Substitutions in a nanobody modelled against a TipAS domain

The target was a TipAS antibiotic-recognition domain-containing protein from Coriobacteriia.

Target sequence: MKPQDAFEQLKREGLEGFEREYGQEARERYGDAAIEQANQRMMALTKDEWDAKELLEESIKVQLRLAMATGDPASAESNELARMHERWIAIHWGPVMRRRHI

Starting nanobody, numbered sequentially along the chain: QVQLQESGGGLVQAGESLRLSCAASGGTLSTYAVGWFRQAPGKEREFVASISLSGGSSYAMDFVKGRFTISRDNSKNTLYLQMNSLKPEDTAVYYCAATSLDPDTRNDGERFYWGQGTQVTVSS

Predicted structure:
């Protein structure tokens, strides 16, 4: 199996797992079309774009540790975490999904 | 947008240290999520380490934990990777990377930036 094929299979397996565990709730909340678009967006990511998402996810974990250590949801650390999370949502759902939920 | 330039790579012996730098221009690095990746010959690029926006917390993957330390100097718009106790398996091109934290996604094509990479070669 080529490295690119392994990467595509890894993405499919991750989305299938999410769909199995959370897909019905997500579809009830956001609509089938929106979830299908988000899944297609994730499957269309190149390796570079996937690595960008990985960097954001790892950075969220690091920032969460700081925010938790403050014990203050209004701290600068917590506000920065919220912006990172908003960006994560935007990457997964895109401009069309974002406008529907604002 | 932001442009990233890595430096500090080279050829070293196992057990030695190197410090990589990533200078940013055309943007303010402290407004991006930042980190280091590496790509060894014939392998997929892999995440190495990331750091909080302030620099107050960091994380490195287990395969380099205790040996590599990521840091940043926001006044110099620069990210660093201190690599100690280098091993031949650390041989790779090292990339710094930045991804936007701007919640406005109308310019989605400008989400992620790489440098050109710097080669690190560790001989036994």
């Amino acid at each position: 199996m080529k490295p690119q094929d392994a990467f595509e299979q890894l993405k499919r397996e991750g989305l299938e797992g999410f769909e199995r565990e959370y897909g019905q709730e997500a579809r009830e909340r956001y609509g089938d079309a929106a979830i299908e678009q988000a899944n297609q967006r994730m499957m269309a990511l190149t390796k570079d774009e996937w690595d960008a998402k990985e960097l954001l996810e790892e950075s969220i974990k690091v920032q969460l540790r700081l925010a938790m250590a403050t014990g203050d949801p209004a701290s600068a650390e917590s506000n920065e975490l919220a912006r990172m999370h908003e960006r994560w949502i935007a990457i997964h759902w895109g401009p069309v999904m974002r406008r529907r939920h604002i | 947008q932001v442009q990233l330039q890595e430096s500090g790579g080279g050829l070293v012996q196992a057990g030695e240290s190197l410090r990589l730098s990533c200078a940013a221009s055309g943007g303010t690095l402290s407004t991006y999520a930042v980190g280091w990746f590496r790509q060894a010959p014939g392998k997929e690029r892999e995440f190495v380490a990331s750091i909080s926006l302030s620099g107050g917390s960091s994380y490195a993957m287990d395969f380099v934990k205790g040996r590599f330390t990521i840091s940043r100097d926001n006044s110099k718009n620069t990210l660093y990777l201190q690599m100690n106790s280098l091993k031949p398996e650390d041989t790779a091109v090292y990339y710094c990377a930045a991804t936007s934290l701007d919640p406005d996604t109308r310019n989605d094509g400008e989400r992620f930036y790489w440098g050109q990479g710097t080669q690190v070669t560790v001989s036994s």

All structures and binding outcomes were predicted from models of the complex, and none was measured.

Round 1 applied G35L+S58D to the starting design, the first incumbent. The predicted consequence was greatly weakened binding. Binder G35, in CDR1, had grazed target L55, and binder S58, in CDR2, had grazed target V62 and R65. The variant could not be placed reliably on the target. Leucine may have needed room that glycine left free, but the substitutions were not separated, and both were dropped.

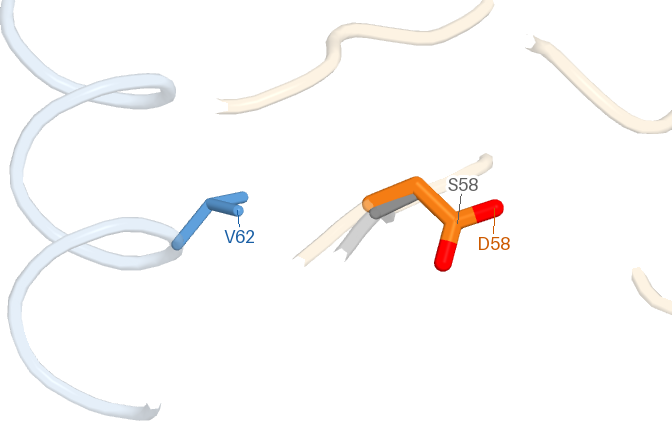
S58D near target V62, with the variant laid onto the earlier pose, the old side chain gray, the new one orange and the target blue. Dashes in these pictures mark polar contacts in a single prediction; the discussion ignores those that don't recur across predictions.

In round 2, predicted binding after S52Y was sharply reduced. The small CDR2 serine had rested against target L66, and with tyrosine there no dependable pose emerged. The likeliest reading was that the site had too little space for an aromatic ring. Serine stayed.

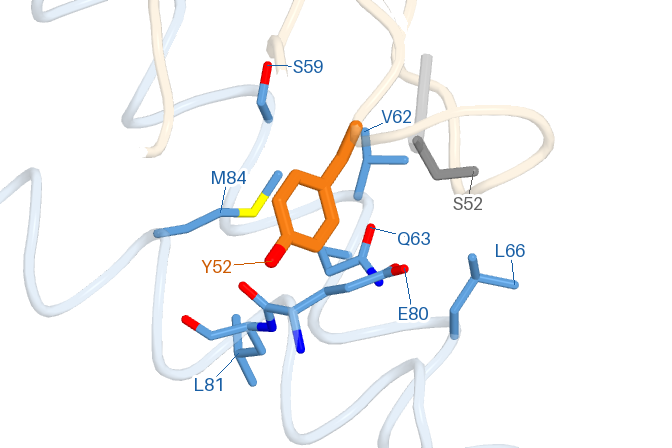
S52Y laid onto the earlier pose, among target residues including V62, Q63 and L66.

Following S58N+T105A in round 3, the target was predicted to be bound about as well as by the incumbent. Binder N58 formed a backbone hydrogen bond to target R65, which serine had only brushed. In CDR3, A105 gave up the threonine's faint contact with target R87. Binder F47 also gained packing on target E54, and binder L53 a backbone hydrogen bond to target Q63. The added contacts brought no net advantage, and the pair was not kept.

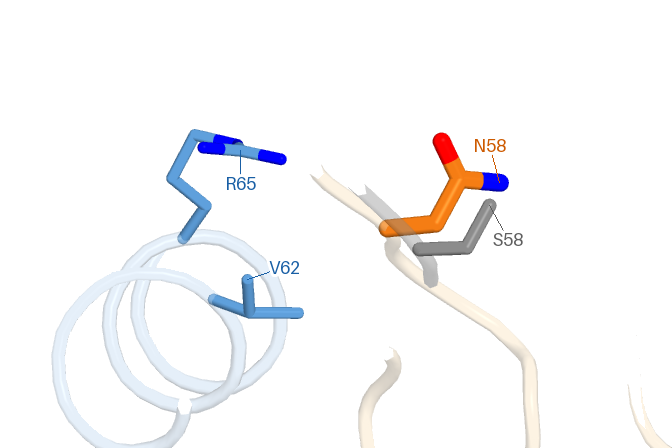
S58N with target V62 and R65.

Round 4 examined S58T+T99R. Predicted binding was severely diminished by the pair. Binder S58 had lain lightly against target V62 and R65, while T99, in CDR3, had packed against target L55. No credible pose remained. A long, charged arginine seemed poorly suited to a place beside leucine, although this round alone could not assign the blame. Neither substitution was retained.

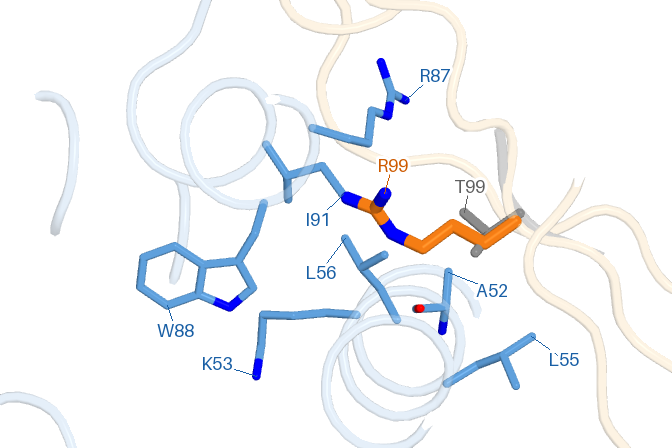
T99R laid onto the earlier pose, with target residues including L55, L56 and R87.

Round 5 tried G56L, and the predicted consequence was preserved binding. At this CDR2 position, leucine only skimmed target L66, just as glycine had. Small gains elsewhere, binder F47 against target E54 and binder F112 against target E49, made no overall difference. A hydrophobic side chain helps mainly when it is buried, and this one apparently found little to cover. The incumbent stood.

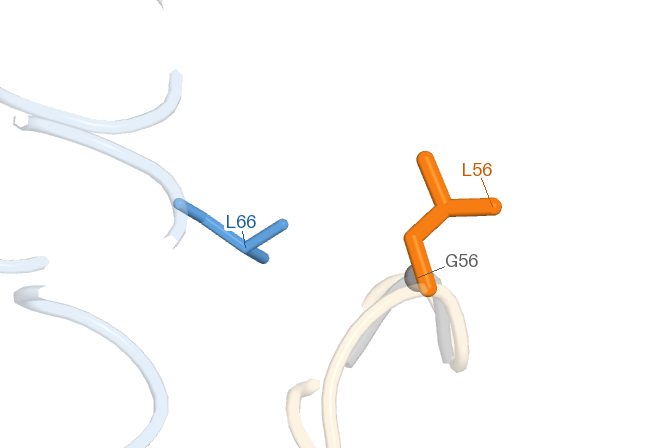
G56L beside target L66.

In round 6, predicted binding after S58T alone was essentially unchanged. Binder T58 made the backbone hydrogen bond to target R65 seen earlier with asparagine, while binder S57 gained packing on target V62. The substitution was not adopted, but it was informative: since threonine was tolerated here, T99R became the probable cause of the loss in round 4.

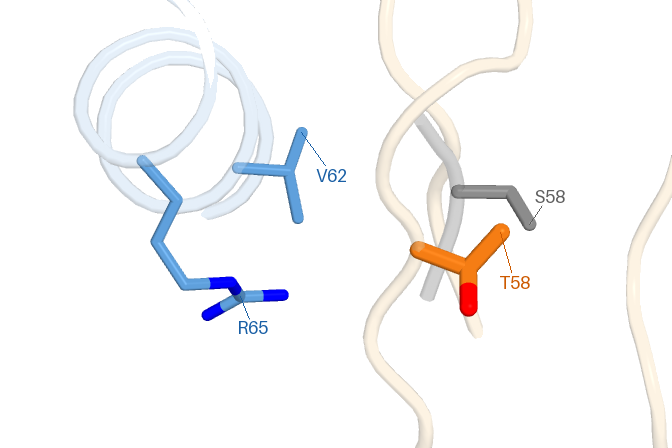
S58T with target V62 and R65.

Following Y59N+D102N in round 7, the target was predicted to be bound far worse than by the incumbent. Binder Y59, in CDR2, had only glanced off target E58 and V62, and binder D102, in CDR3, off target R87. The variant had no trustworthy pose, a result such light contacts did not explain. Losing an aromatic ring or a negative charge near arginine could each have mattered. Both original residues remained.

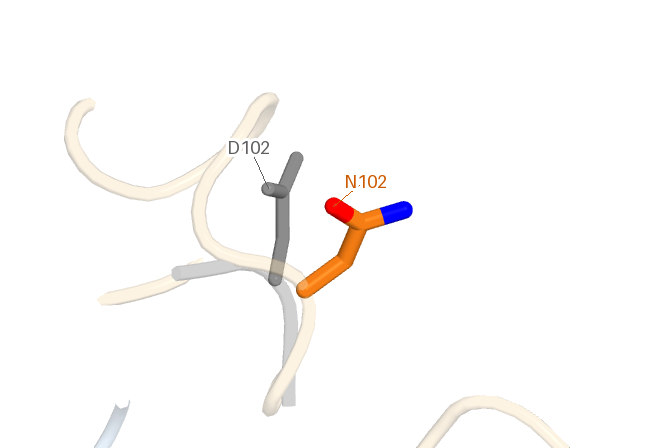
D102N laid onto the earlier pose, with no target residue close enough to be drawn.

Round 8 examined L101I. Predicted binding was enhanced by it. Both side chains at this CDR3 position packed against target M84, so the visible gains lay nearby. Binder P103 settled against target R83, binder D108 formed a salt bridge with target R87, and binder F112 reached target E49. Isoleucine branches closer to the backbone than leucine, and may have favored a better-fitting loop shape while keeping the hydrophobic contact. L101I was carried forward in the new incumbent.

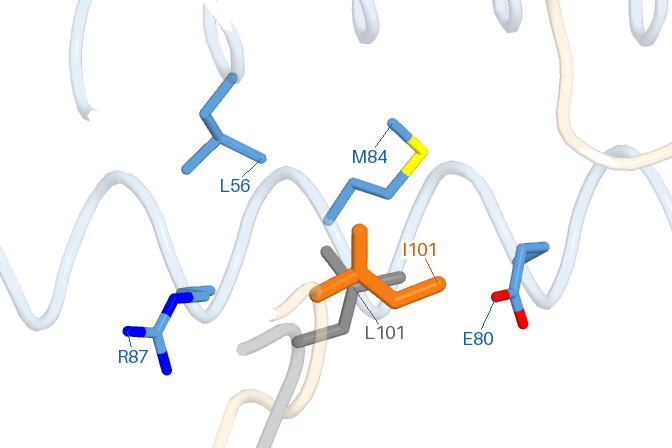
L101I with target L56, E80, M84 and R87.

Round 9 introduced S50G+A97V, with weakened binding as the predicted consequence. Binder S50, in CDR2, had lightly touched target L55, E58, S59 and V62, whereas glycine held no lasting contact. At the base of CDR3, V97 packed against target L55 more fully than alanine had. Binder F47 and Y59 also gained packing, but backbone hydrogen bonds from binder R45 to target K47 and from binder S58 to target R65 disappeared. Either substitution might have shifted the nanobody's seating, and both were discarded.

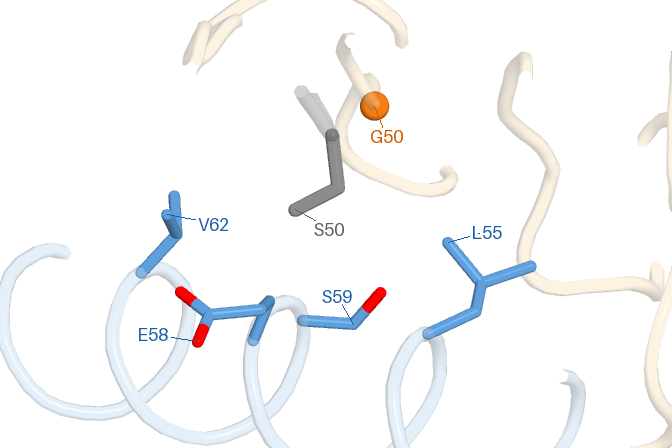
S50G with target L55, E58, S59 and V62.

In round 10, predicted binding after T99R+I101L was greatly reduced. Binder T99 had packed against target L55 and L56, but arginine lay against target A52 instead. The restored L101 still met target M84, yet binder P103 came away from target R83 and E86, and the salt bridge from binder E44 to target K47 was lost. Undoing round 8 presumably cost something, and arginine at 99 had again accompanied a large loss. The incumbent kept T99 and I101.

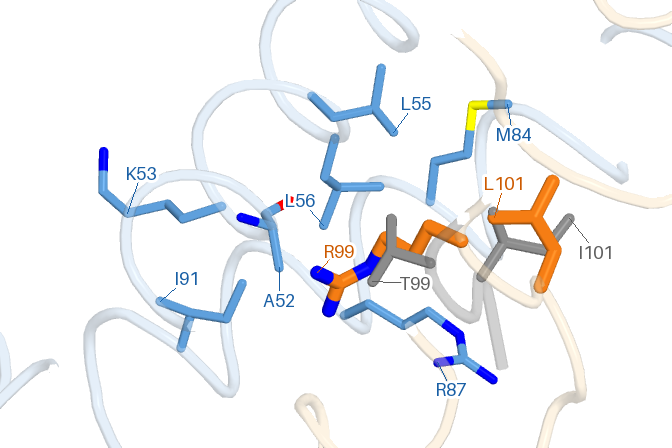
T99R+I101L with target residues including A52, L55, L56 and M84.

Following S50G+S52K in round 11, the target was predicted to be bound much less well than by the incumbent. The two binder serines had made light contacts along the target helix from L55 to L66, and without them no convincing pose was found. S50G had been compatible with a pose in round 9, so suspicion fell on lysine, which, like tyrosine in round 2, may have been too large for position 52. The pair was dropped.

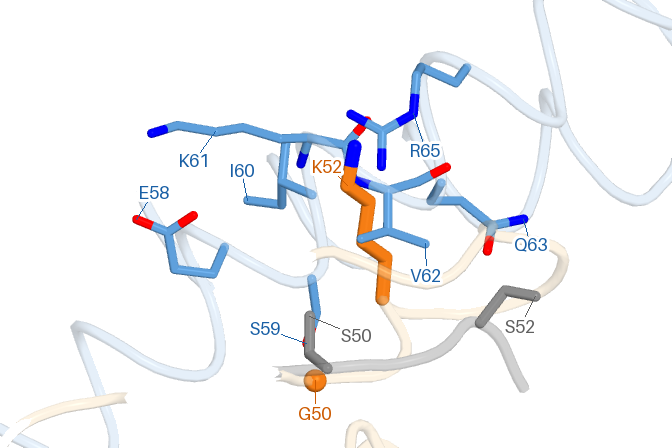
S50G+S52K laid onto the earlier pose, with target residues including S59, V62 and Q63.

Round 12 examined S100W. Predicted binding was largely unaffected by it. Binder S100, in CDR3, had packed against target R87 and hydrogen-bonded to it through the backbone. Tryptophan made only marginal contact, and binder D102 lost its own backbone bond to that arginine. The position evidently tolerated bulk, though the contacts did not show why these losses cost so little. Serine was retained.

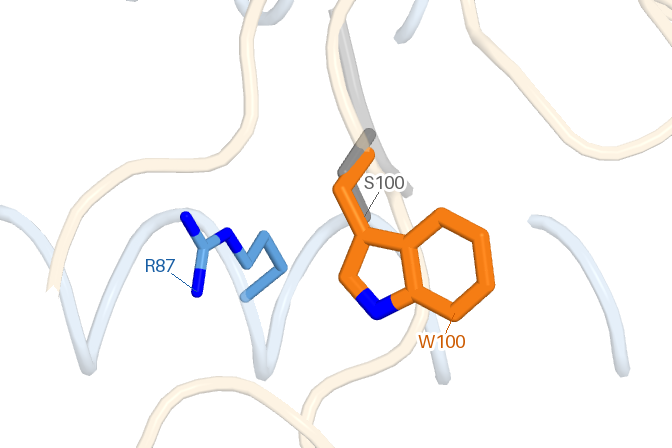
S100W beside target R87.

Round 13 tested S54P+R106F, and the predicted consequence was binding preserved at about the same level. In CDR2, P54 traded a slight contact with target L66 for one with target E80. In CDR3, F106 lay across target A90, G94 and P95, a nonpolar patch that arginine had hardly reached. Binder S52 and L53 gained contacts with target Q63, but binder D102 lost its backbone bond to target R87 and binder P103 left target R83. Gains and losses may have cancelled, and neither substitution was kept.

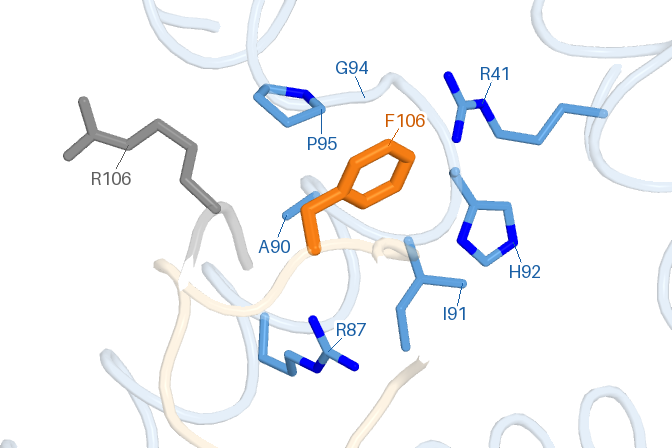
R106F with target residues including A90, G94 and P95, the old binder laid onto the new pose.

In round 14, predicted binding after D108E was about the same. The CDR3 aspartate had formed a salt bridge with target R87, whereas the longer glutamate found no stable partner. Binder S100 also lost its backbone bond to target R87. That salt bridge therefore seemed dispensable, as exposed charge pairs competing with water often are. The incumbent did not change.

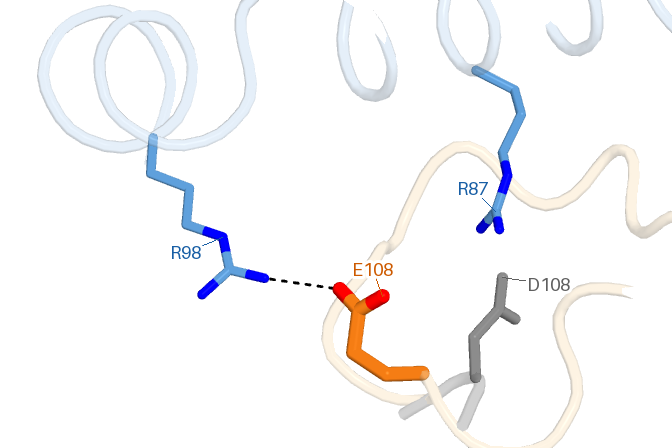
D108E with target R87 and R98.

Following D108E+G109F in round 15, the target was predicted to be bound better than by the incumbent. Binder G109 had made no consistent contact, but phenylalanine nestled against target L45, E49, A52 and I91. Binder E108 now formed a salt bridge with target R41, made a backbone hydrogen bond to target R87, and packed against target A90 and I91. Elsewhere, binder T99 gained a hydrogen bond to target R87, although a few contacts were lost, including the salt bridge from binder E44 to target K47.

Because D108E alone had been neutral, the improvement pointed to G109F, at least alongside glutamate. The ring plausibly filled a mostly hydrophobic hollow and held the loop where E108 could find partners. Both substitutions joined L101I in the incumbent.

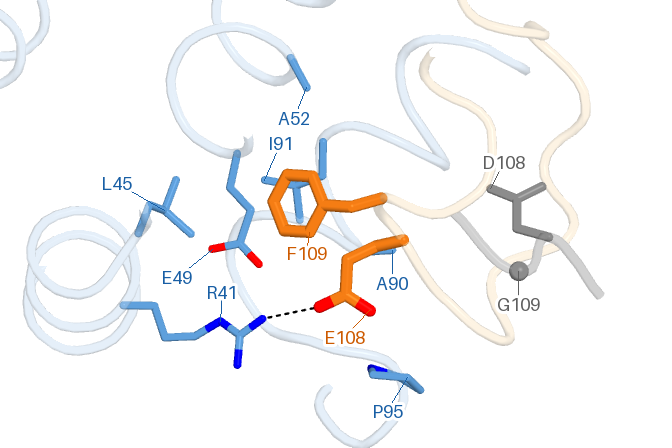
D108E+G109F with target residues including R41, L45, A52 and I91, the old binder laid onto the new pose.

Round 16 examined S50A. Predicted binding was practically unaffected by it. Alanine packed against target E58, where serine had been only loosely in touch with target E58, S59 and V62, while binder S52 lost its packing on target L66. The serine hydroxyl thus appeared unnecessary, but removing it offered no advantage, and S50 stayed.

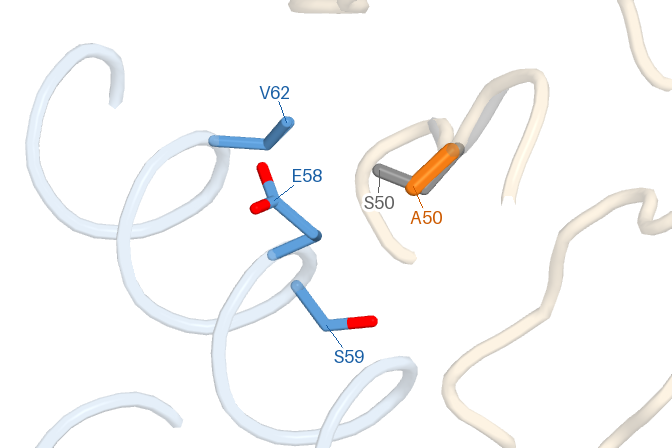
S50A with target E58, S59 and V62.

Round 17 tried S58A, and the predicted consequence was again preserved binding. Binder A58 made the backbone hydrogen bond to target R65, and binder L53 lost contact with target M84. Asparagine, threonine and alanine had now all supported that bond without a gain, consistent with an interaction that asked little of the side chain. S58A was not carried forward.

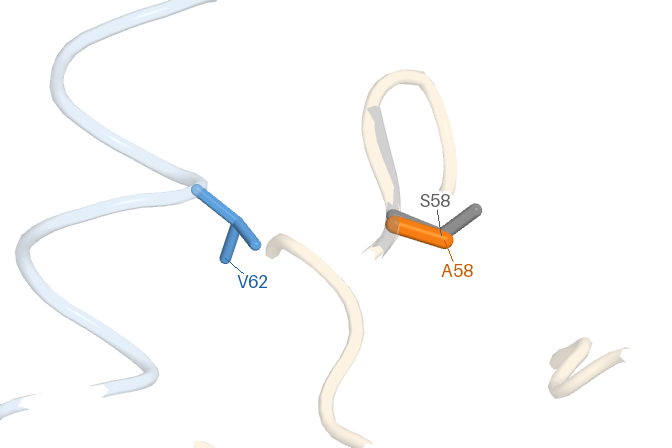
S58A near target V62.

In round 18, predicted binding after S57N+T99A was improved. In CDR2, N57 kept the serine's packing against target V62 and L66 and added a hydrogen bond to the backbone of V62. In CDR3, A99 gave up the threonine's hydrogen bond to target R87 and only brushed target L55, while binder E108 gained contact with target P95. The amide may have secured CDR2, or the smaller alanine may have let CDR3 settle. Neither was tested alone, so the credit belonged to the pair, and both were kept.

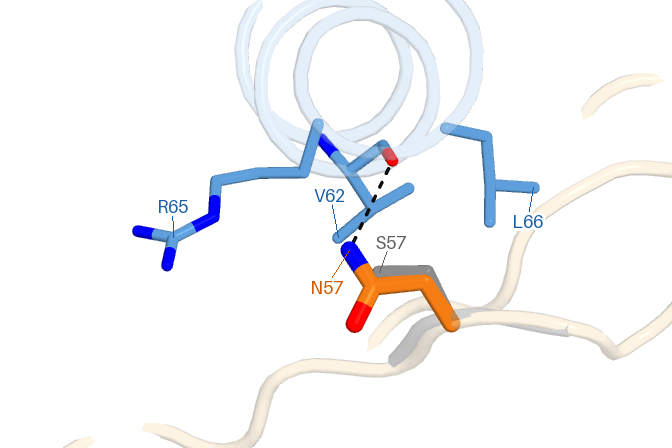
S57N with target V62, R65 and L66.

This last incumbent was the best design overall. It carried S57N+T99A+L101I+D108E+G109F and was predicted to bind far better than the starting nanobody, with a confidently modelled interface.

Final sequence: QVQLQESGGGLVQAGESLRLSCAASGGTLSTYAVGWFRQAPGKEREFVASISLSGGNSYAMDFVKGRFTISRDNSKNTLYLQMNSLKPEDTAVYYCAAASIDPDTRNEFERFYWGQGTQVTVSS

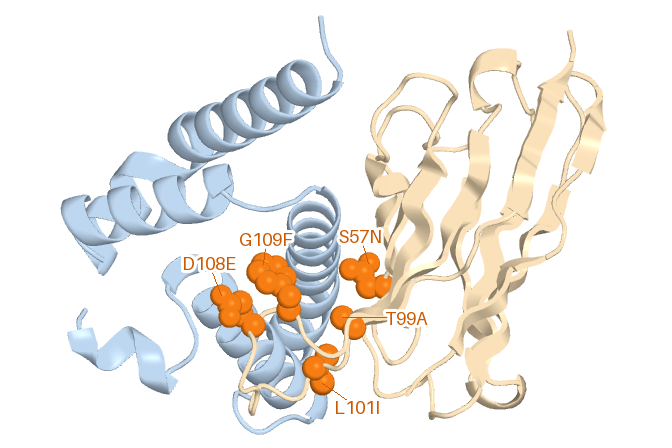
The whole final complex, with the target pale blue, the binder pale orange and the side chains that differ from the start as orange spheres.

The predictions favored a binder that engaged this helical target with CDR3, CDR2 and framework together. In CDR3, they favored isoleucine at 101 against target E80, R83 and M84, and an aromatic ring at 109 against target L45, A52 and I91. Beside that ring, glutamate at 108 paired with target R41 and R98. Target R87 was held largely through backbone hydrogen bonds from binder S100, E108 and E110, with binder P103 and F112 adding packing around it.

In CDR2, the models favored a small residue at 52 against target L66, and asparagine at 57 when combined with alanine at 99. The unchanged framework supplied aromatic packing from binder F37, F47 and W114 along target D51 to E58, and a positive charge at binder R45 for target D48 and D51. The substitutions tried at binder 56 and 100, and alanine, threonine or asparagine at 58, offered no predicted gain. The predictions argued against large side chains at binder 52 and arginine at 99, and advised caution with G35L+S58D, Y59N+D102N and S50G+A97V, whose members were never tested singly.